Side-chain replacements in a nanobody against a DUF1902 protein

The starting design is a nanobody with no well-defined predicted position on its target, a DUF1902 domain-containing protein from Acetobacteraceae. All structures and binding outcomes here are computed, not measured.

Target: MTKFTIRAHWDTDARVWWAESEDVPGLVAEAETHEALIADLRMIVPELLMLNTPEVHHDRMIMSIISDQAEEVSYA

Starting nanobody: QVQLQESGGGSVQPGGSLTLSCAASGYTYSILLMGWFRQAPGKENEGVAAIDLRDGETTYADSVKGRFTISRDNAKDTVYLRMNSLKPEDTAIYYCASGFGTRFSERTMNYWGQGTQVTVSS

Co-folded model of the target and the binder:
């Protein structure tokens, strides 16, 4: 089993979630929603690992998603 | 390993034309988007044109609409950027890029070429 930590960030100006990871070489991804980002990552991460680290075989792979979003709030 | 090789850059006079090509190798059927970015000296990287490799849908920056055409070779994973009516402001290093997502953004391009210079001057 191999765990890949992926950090997702909300970009307030661009209004997108974007992802990075020290564990997945070459990972760049962004999407307008968190759900869409996760869906993209399910496809992108295995492809990048296969293409960029073909000498390494992972029997079971787990994505660990850590998400960071700051929201302003106020009293009703 | 995925590699992108640009060609076709050069110098032309204003109003001239150039065609850039980008050949992709070392990848499987999973790449969904290929396109072109450019960077002029002292400026931010700008998306120029992209094509969805699954359905052929194209996207263009407003600054190049009507002058630039992106296309692909149906038999190979090669994309072309035909640039007509070139202007001095089109001077830049042009980079081919590819990615697995469908959104055209610098943050969705997983692989990048080395760049090819396009210079438009008298």
């Amino acid at each position: 089993m191999t765990k890949f930590t992926i950090r997702a960030h909300w970009d307030t100006d661009a209004r997108v979630w974007w992802a990075e990871s020290e564990d997945v070489p070459g990972l760049v991804a962004e999407a307008e929603t968190h759900e869409a980002l996760i869906a993209d990552l399910r496809m992108i991460v295995p492809e990048l690992l296969m293409l960029n680290t073909p000498e390494v075989h992972h029997d079971r792979m787990i994505m660990s998603i850590i998400s960071d979003q700051a929201e302003e709030v106020s009293y009703a | 390993q995925v590699q992108l090789q640009e060609s076709g850059g050069g110098s032309v006079q204003p109003g001239g034309s150039l065609t850039l090509s980008c050949a992709a190798s070392g990848y499987t059927y999973s790449i969904l988007l290929m396109g072109w970015f450019r960077q002029a000296p002292g400026k931010e990287n700008e998306g120029v044109a992209a094509i969805d490799l699954r359905d052929g849908e194209t996207t263009y920056a407003d600054s190049v609409k009507g002058r630039f055409t992106i296309s692909r070779d149906n038999a190979k994973d090669t994309v072309y950027l035909r640039m007509n009516s070139l202007k001095p402001e089109d001077t830049a290093i042009y980079y081919c890029a590819s990615g697995f997502g469908t959104r055209f953004s610098e943050r969705t391009m997983n692989y990048w070429g080395q760049g090819t210079q396009v210079t438009v001057s008298s």

Numbering is sequential along each chain, not an antibody scheme. Replacements are always in the binder, and each trial is compared with the baseline, the best design so far.

1. Does p.Arg107Trp represent an improvement in predicted binding? No, a regression. This CDR3 replacement trades a positive charge for a bulky aromatic ring. Neither version docks convincingly, so contacts cannot explain the difference.

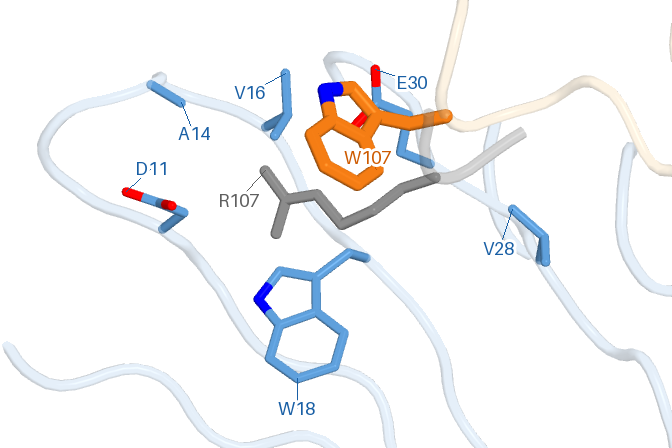
Position 107 in p.Arg107Trp near target Asp11, Trp18 and Glu30, with the old side chain gray, the new one orange and target residues blue. Here and below, any dashes link polar atoms that lie close in one sampled model; some don't hold up in repeat predictions, and the text doesn't count them.

2. Would ordering p.Phe100Leu/p.Thr108Ala give a better binder? Yes, a better one by prediction, and it becomes the baseline. A well-defined pose appears. In CDR3, Leu100 nestles against the target's helical Ile44, Glu47, Leu48 and Leu51, while Ala108 only grazes target Val28, Ala29 and Glu30. Smaller side chains may let the loop settle, though neither replacement can be credited alone.

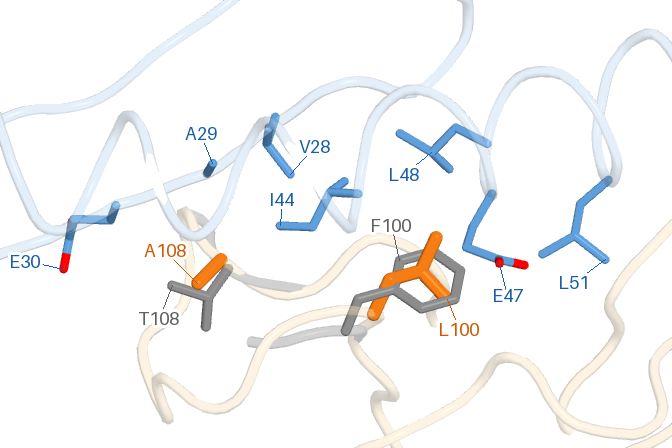
The p.Phe100Leu/p.Thr108Ala replacements with target Val28, Ala29, Glu30, Ile44, Glu47, Leu48 and Leu51.

3. True or false: p.Tyr27Lys/p.Tyr29Arg/p.Ser30Lys/p.Ser105Arg would outperform the baseline. False, it is predicted to underperform, and the pose becomes uncertain. In the baseline's CDR1, Tyr27 rests on target Leu51, Ser30 hydrogen-bonds to target Glu47, and Tyr29 has no stable partner. CDR3's Ser105 hydrogen-bonds to target Glu30. Long, positive side chains may fit these places poorly despite the nearby acids, but the blame cannot be divided.

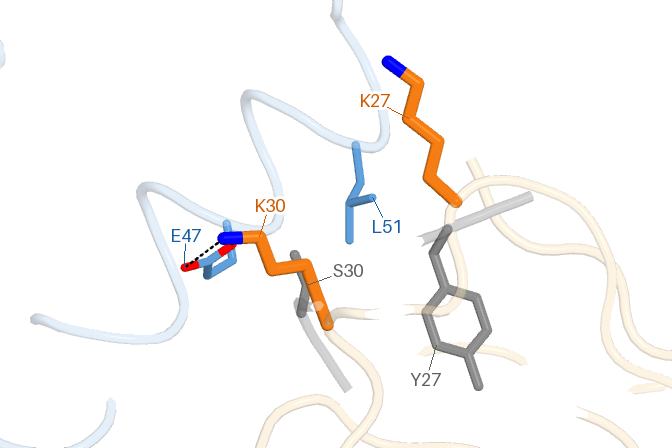
The p.Tyr27Lys and p.Ser30Lys replacements beside target Glu47 and Leu51.

4. What does p.Arg107Ile do to predicted affinity? It lowers it sharply, leaving no reliable pose. The baseline's Arg107 forms salt bridges with target Asp11 and Glu30, lies against target Trp18, and makes a backbone-to-backbone hydrogen bond with target Ala29. Isoleucine has neither the charge nor the reach for those acidic strand residues, which probably explains the loss.

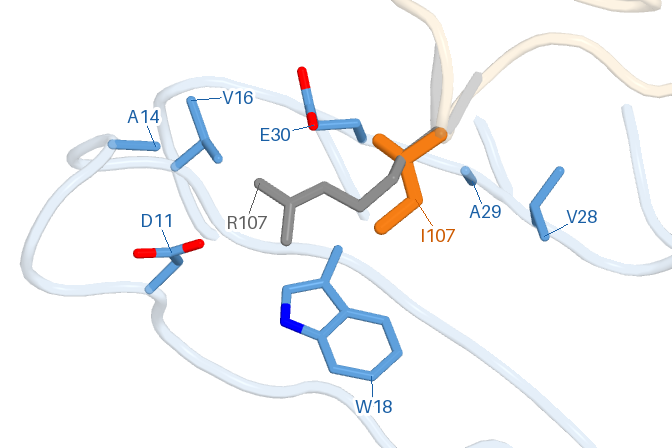
The p.Arg107Ile variant laid onto the baseline's pose, near target Asp11, Trp18, Ala29 and Glu30.

5. Is this binder improved by p.Tyr29Ile? It appears not; predicted binding barely changes, and the baseline stays. Neither side chain at this CDR1 position keeps a consistent hold on the target, so the aromatic ring seems dispensable.

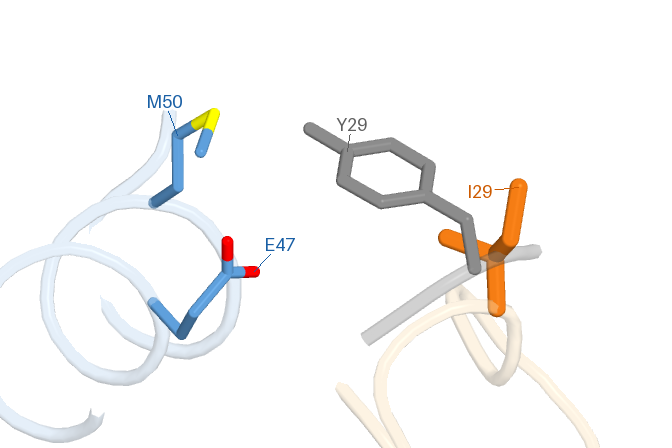
The p.Tyr29Ile replacement with target Glu47 and Met50.

6. Does p.Tyr111Asn improve modelled binding? No, it is a large regression, with no dependable pose. CDR3's Tyr111 covers target Leu48 and Leu51 and hydrogen-bonds to target Asn52. Asparagine can form hydrogen bonds too, but is probably too short and polar to cover the leucines.

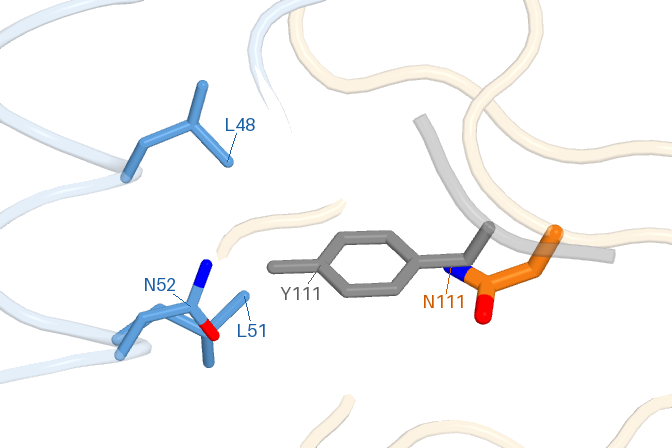
The p.Tyr111Asn replacement beside target Leu48, Leu51 and Asn52.

7. Would p.Arg103Glu/p.Tyr111Leu be a better binder to order? No, a far worse one in the prediction, and its placement is unresolved. CDR3's Arg103 lies along target Glu30 and forms a salt bridge with it, so glutamate would put like charges together. Leucine at binder position 111 stays hydrophobic but lacks the ring and the hydroxyl for bonding to target Asn52. Either loss could be responsible.

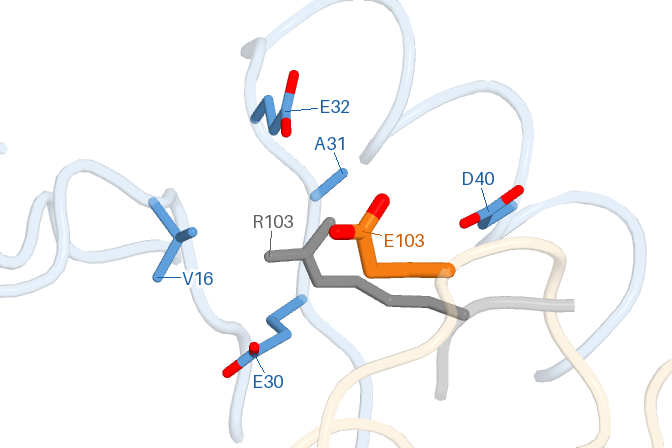
The p.Arg103Glu replacement near target Glu30, Glu32 and Asp40.

8. True or false: p.Ser30Tyr would bind better than the baseline. True, according to the prediction, and it is carried forward. The binder gives up serine's hydrogen bond to target Glu47, but tyrosine spreads across target Glu47, Met50 and Leu51. The binder's framework Gln1 also gains a backbone-to-backbone hydrogen bond with target Leu51. Broader coverage of the helix seems to outweigh the lost bond.

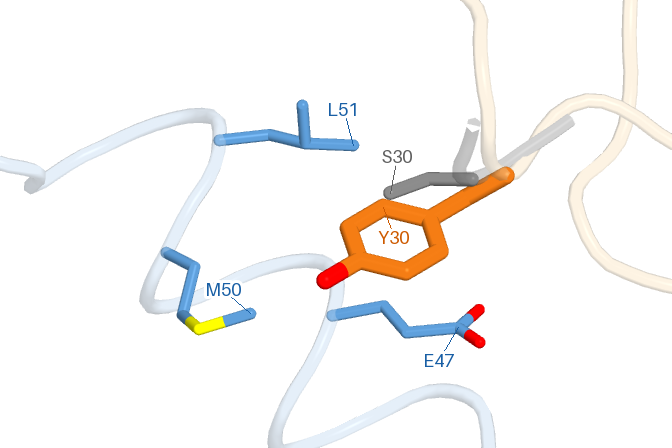
The p.Ser30Tyr replacement with target Glu47, Met50 and Leu51.

9. What does p.Ile31Leu do to computed affinity? It raises it, and this variant becomes the baseline. Neither residue touches the target consistently, so contacts do not explain the gain. An effect on the shape of CDR1 is one possibility.

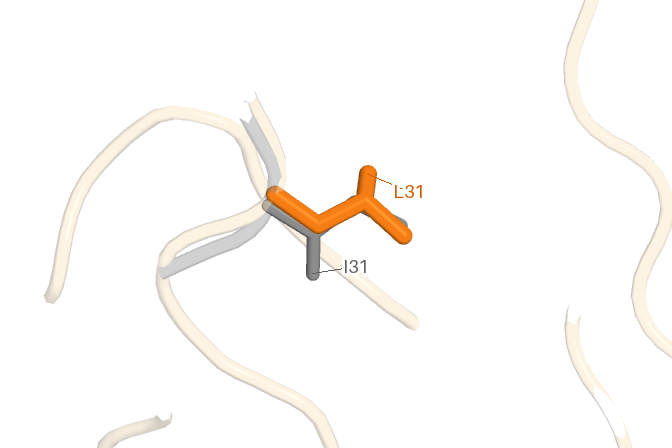
The p.Ile31Leu replacement, with no target residue close enough to draw.

10. Is the binder improved by p.Asn110His? It appears so in the model, and the replacement is kept. CDR3's Asn110 hydrogen-bonds to the target backbone at Gly26 and Val28 and touches target Leu48. Histidine drops the Gly26 bond, keeps the other contacts, and adds packing against target Val28 and Ile44. Its polar ring plausibly suits a spot where exposed backbone meets hydrophobic side chains.

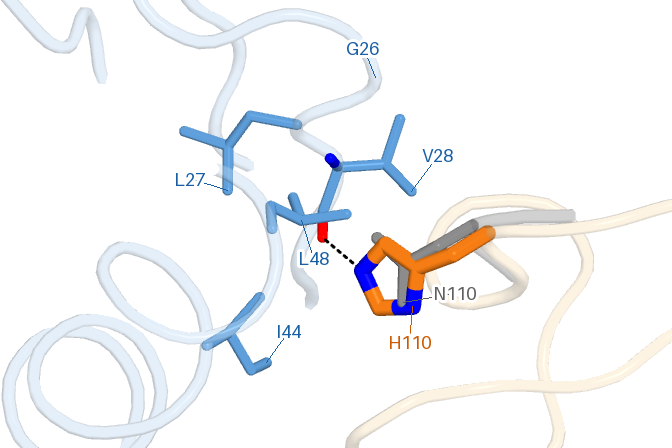
The p.Asn110His replacement among target Gly26, Val28, Ile44 and Leu48.

11. Does p.Glu57Asp represent a gain in predicted binding? No; binding is about the same, and the baseline stands. The replacement shortens a CDR2 side chain while keeping its charge, and neither version engages the target steadily.

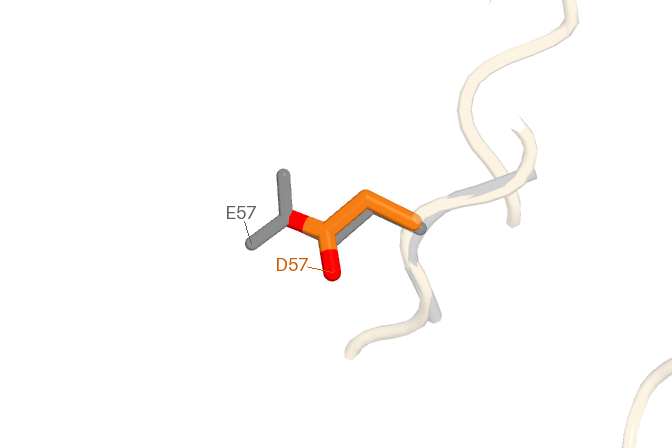
The p.Glu57Asp replacement, with no target residue within drawing range.

12. Would ordering p.Gly101Ala give a better binder? No, a worse one is expected. CDR3's Gly101 skims target Met43 and Ile44, whereas alanine brushes only Ile44. Elsewhere, binder Leu100 loses contact with target Glu47, and binder Tyr111 with target Leu51. With these neighbors, the added methyl group may nudge the loop out of place.

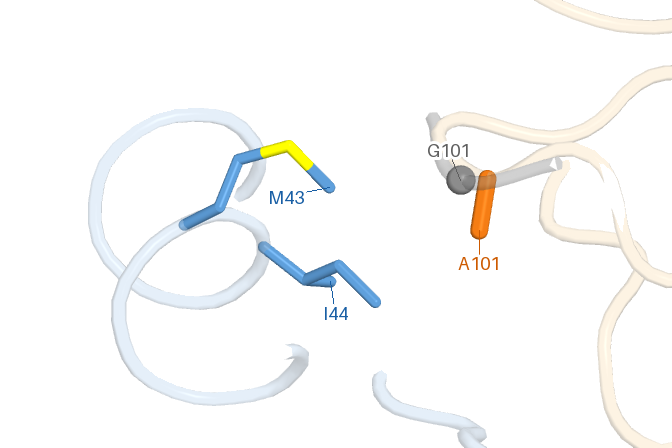
The p.Gly101Ala replacement next to target Met43 and Ile44.

13. True or false: p.Arg107Leu would beat the baseline. False, it is predicted to fall far short, with no trustworthy pose. Like isoleucine and tryptophan, leucine cannot form salt bridges with target Asp11 and Glu30. Hydrophobic bulk near target Trp18 seems a poor substitute for arginine's charge.

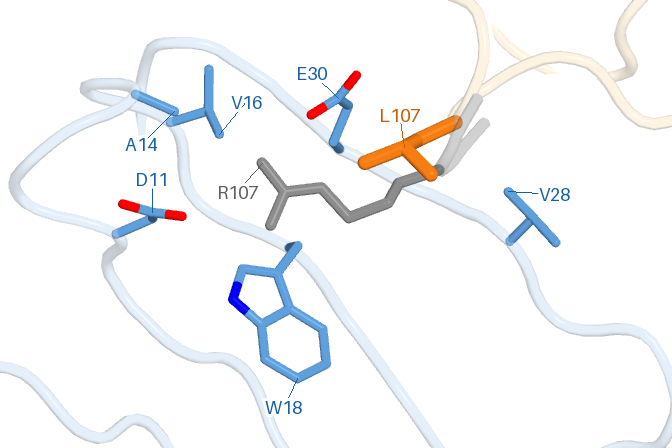
The p.Arg107Leu replacement near target Asp11, Trp18 and Glu30.

14. What does p.Tyr27Arg/p.Gly101Ala do to expected affinity? It lowers it greatly, and the binder no longer settles into a clear position. Arginine removes the aromatic ring that rests on target Leu51, while alanine replaces the glycine beside target Met43 and Ile44. Alanine alone does less harm, suggesting that a charge in place of binder Tyr27 adds to the damage.

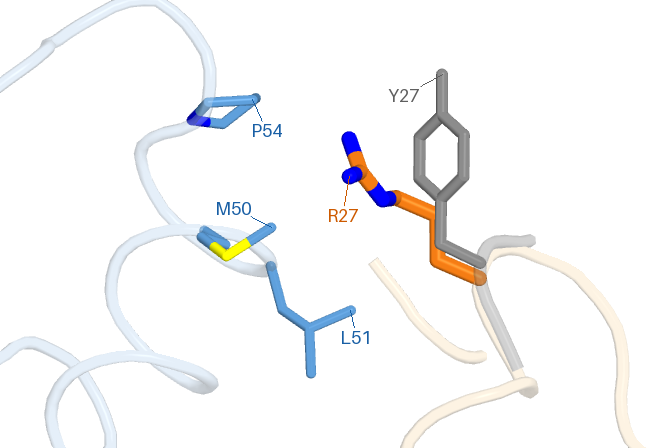
The p.Tyr27Arg replacement near target Met50, Leu51 and Pro54.

15. Is this binder improved by p.Tyr30Met? It appears not; predicted binding worsens. Methionine reaches the same target residues, Glu47, Met50 and Leu51, so the contacts alone do not explain the drop. A flat, rigid ring may cover them better than a flexible chain.

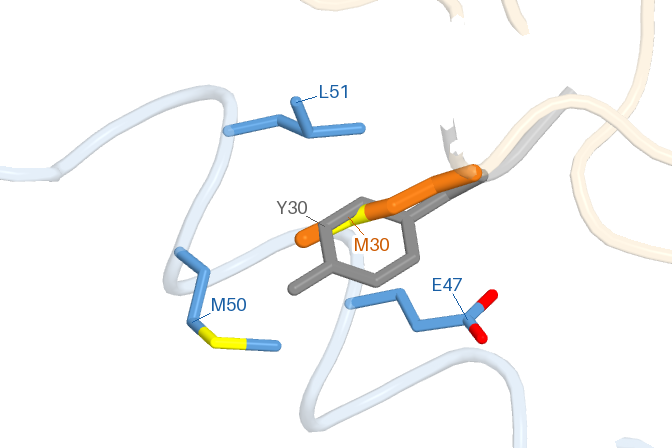
The p.Tyr30Met replacement against target Glu47, Met50 and Leu51.

16. Does p.Leu32Ala/p.Asp52Asn/p.Arg54Asp/p.Gly101Ala improve computed binding? Yes, an improvement, and all these replacements are kept. Shortening CDR1's Leu32 removes its contact with target Met43. CDR2 positions 52 and 54 have no lasting target contact before or after, and binder Ala101 skims target Met43 and Ile44 as glycine does. The contacts offer no clear explanation. Since Ala101 hurts on its own, the smaller residue at binder position 32 may make room for it, or the other replacements may outweigh its cost.

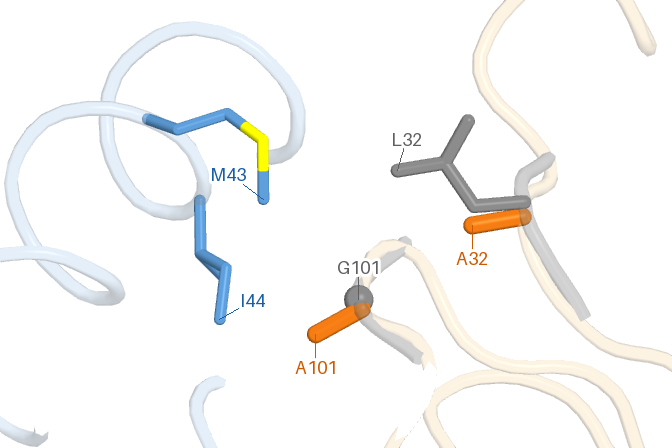
The p.Leu32Ala and p.Gly101Ala replacements beside target Met43 and Ile44.

The best design overall is that of trial 16, which also carries the replacements from trials 2, 8, 9 and 10. It is predicted to bind far better than the start, with a confidently modelled interface.

Final nanobody: QVQLQESGGGSVQPGGSLTLSCAASGYTYYLALMGWFRQAPGKENEGVAAINLDDGETTYADSVKGRFTISRDNAKDTVYLRMNSLKPEDTAIYYCASGLATRFSERAMHYWGQGTQVTVSS

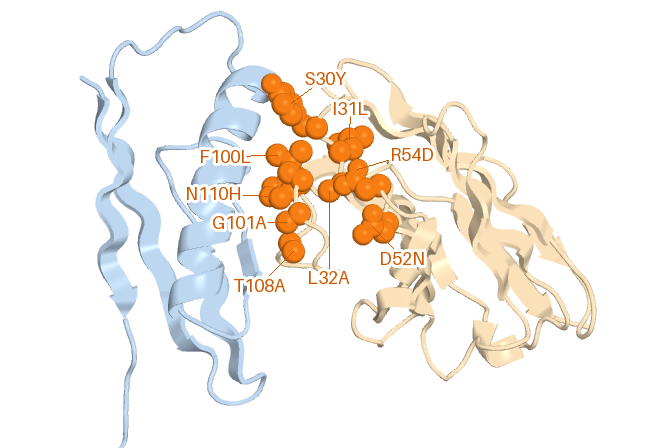
The final complex, with the target pale blue, the binder pale orange and side chains that differ from the start as orange spheres.

The predictions favor a binder that covers the target's hydrophobic helix face and brings positive charge to its acidic strands. On the helix, they favor binder tyrosines at 27, 30 and 111, all touching target Leu51, with Tyr111 also hydrogen-bonding to target Asn52. Binder Leu100 sits against target Ile44 and Leu48, while the polar ring of binder His110 links those residues to the target backbone at Val28. On the acidic side, the favored binder residues are Arg107 for target Asp11 and Glu30, Arg103 for target Glu30 and Glu32, and a small hydrogen-bonding Ser105 for target Glu30. The evidence for binder positions 27, 100, 103 and 105 comes only from combined replacements.

The predictions disfavor hydrophobic substitutes for binder Arg107, giving up tyrosine at binder position 30 or 111, and alanine at binder position 101 on its own. Combinations that add positive charge to CDR1 or reverse the charge of binder Arg103 also fare poorly.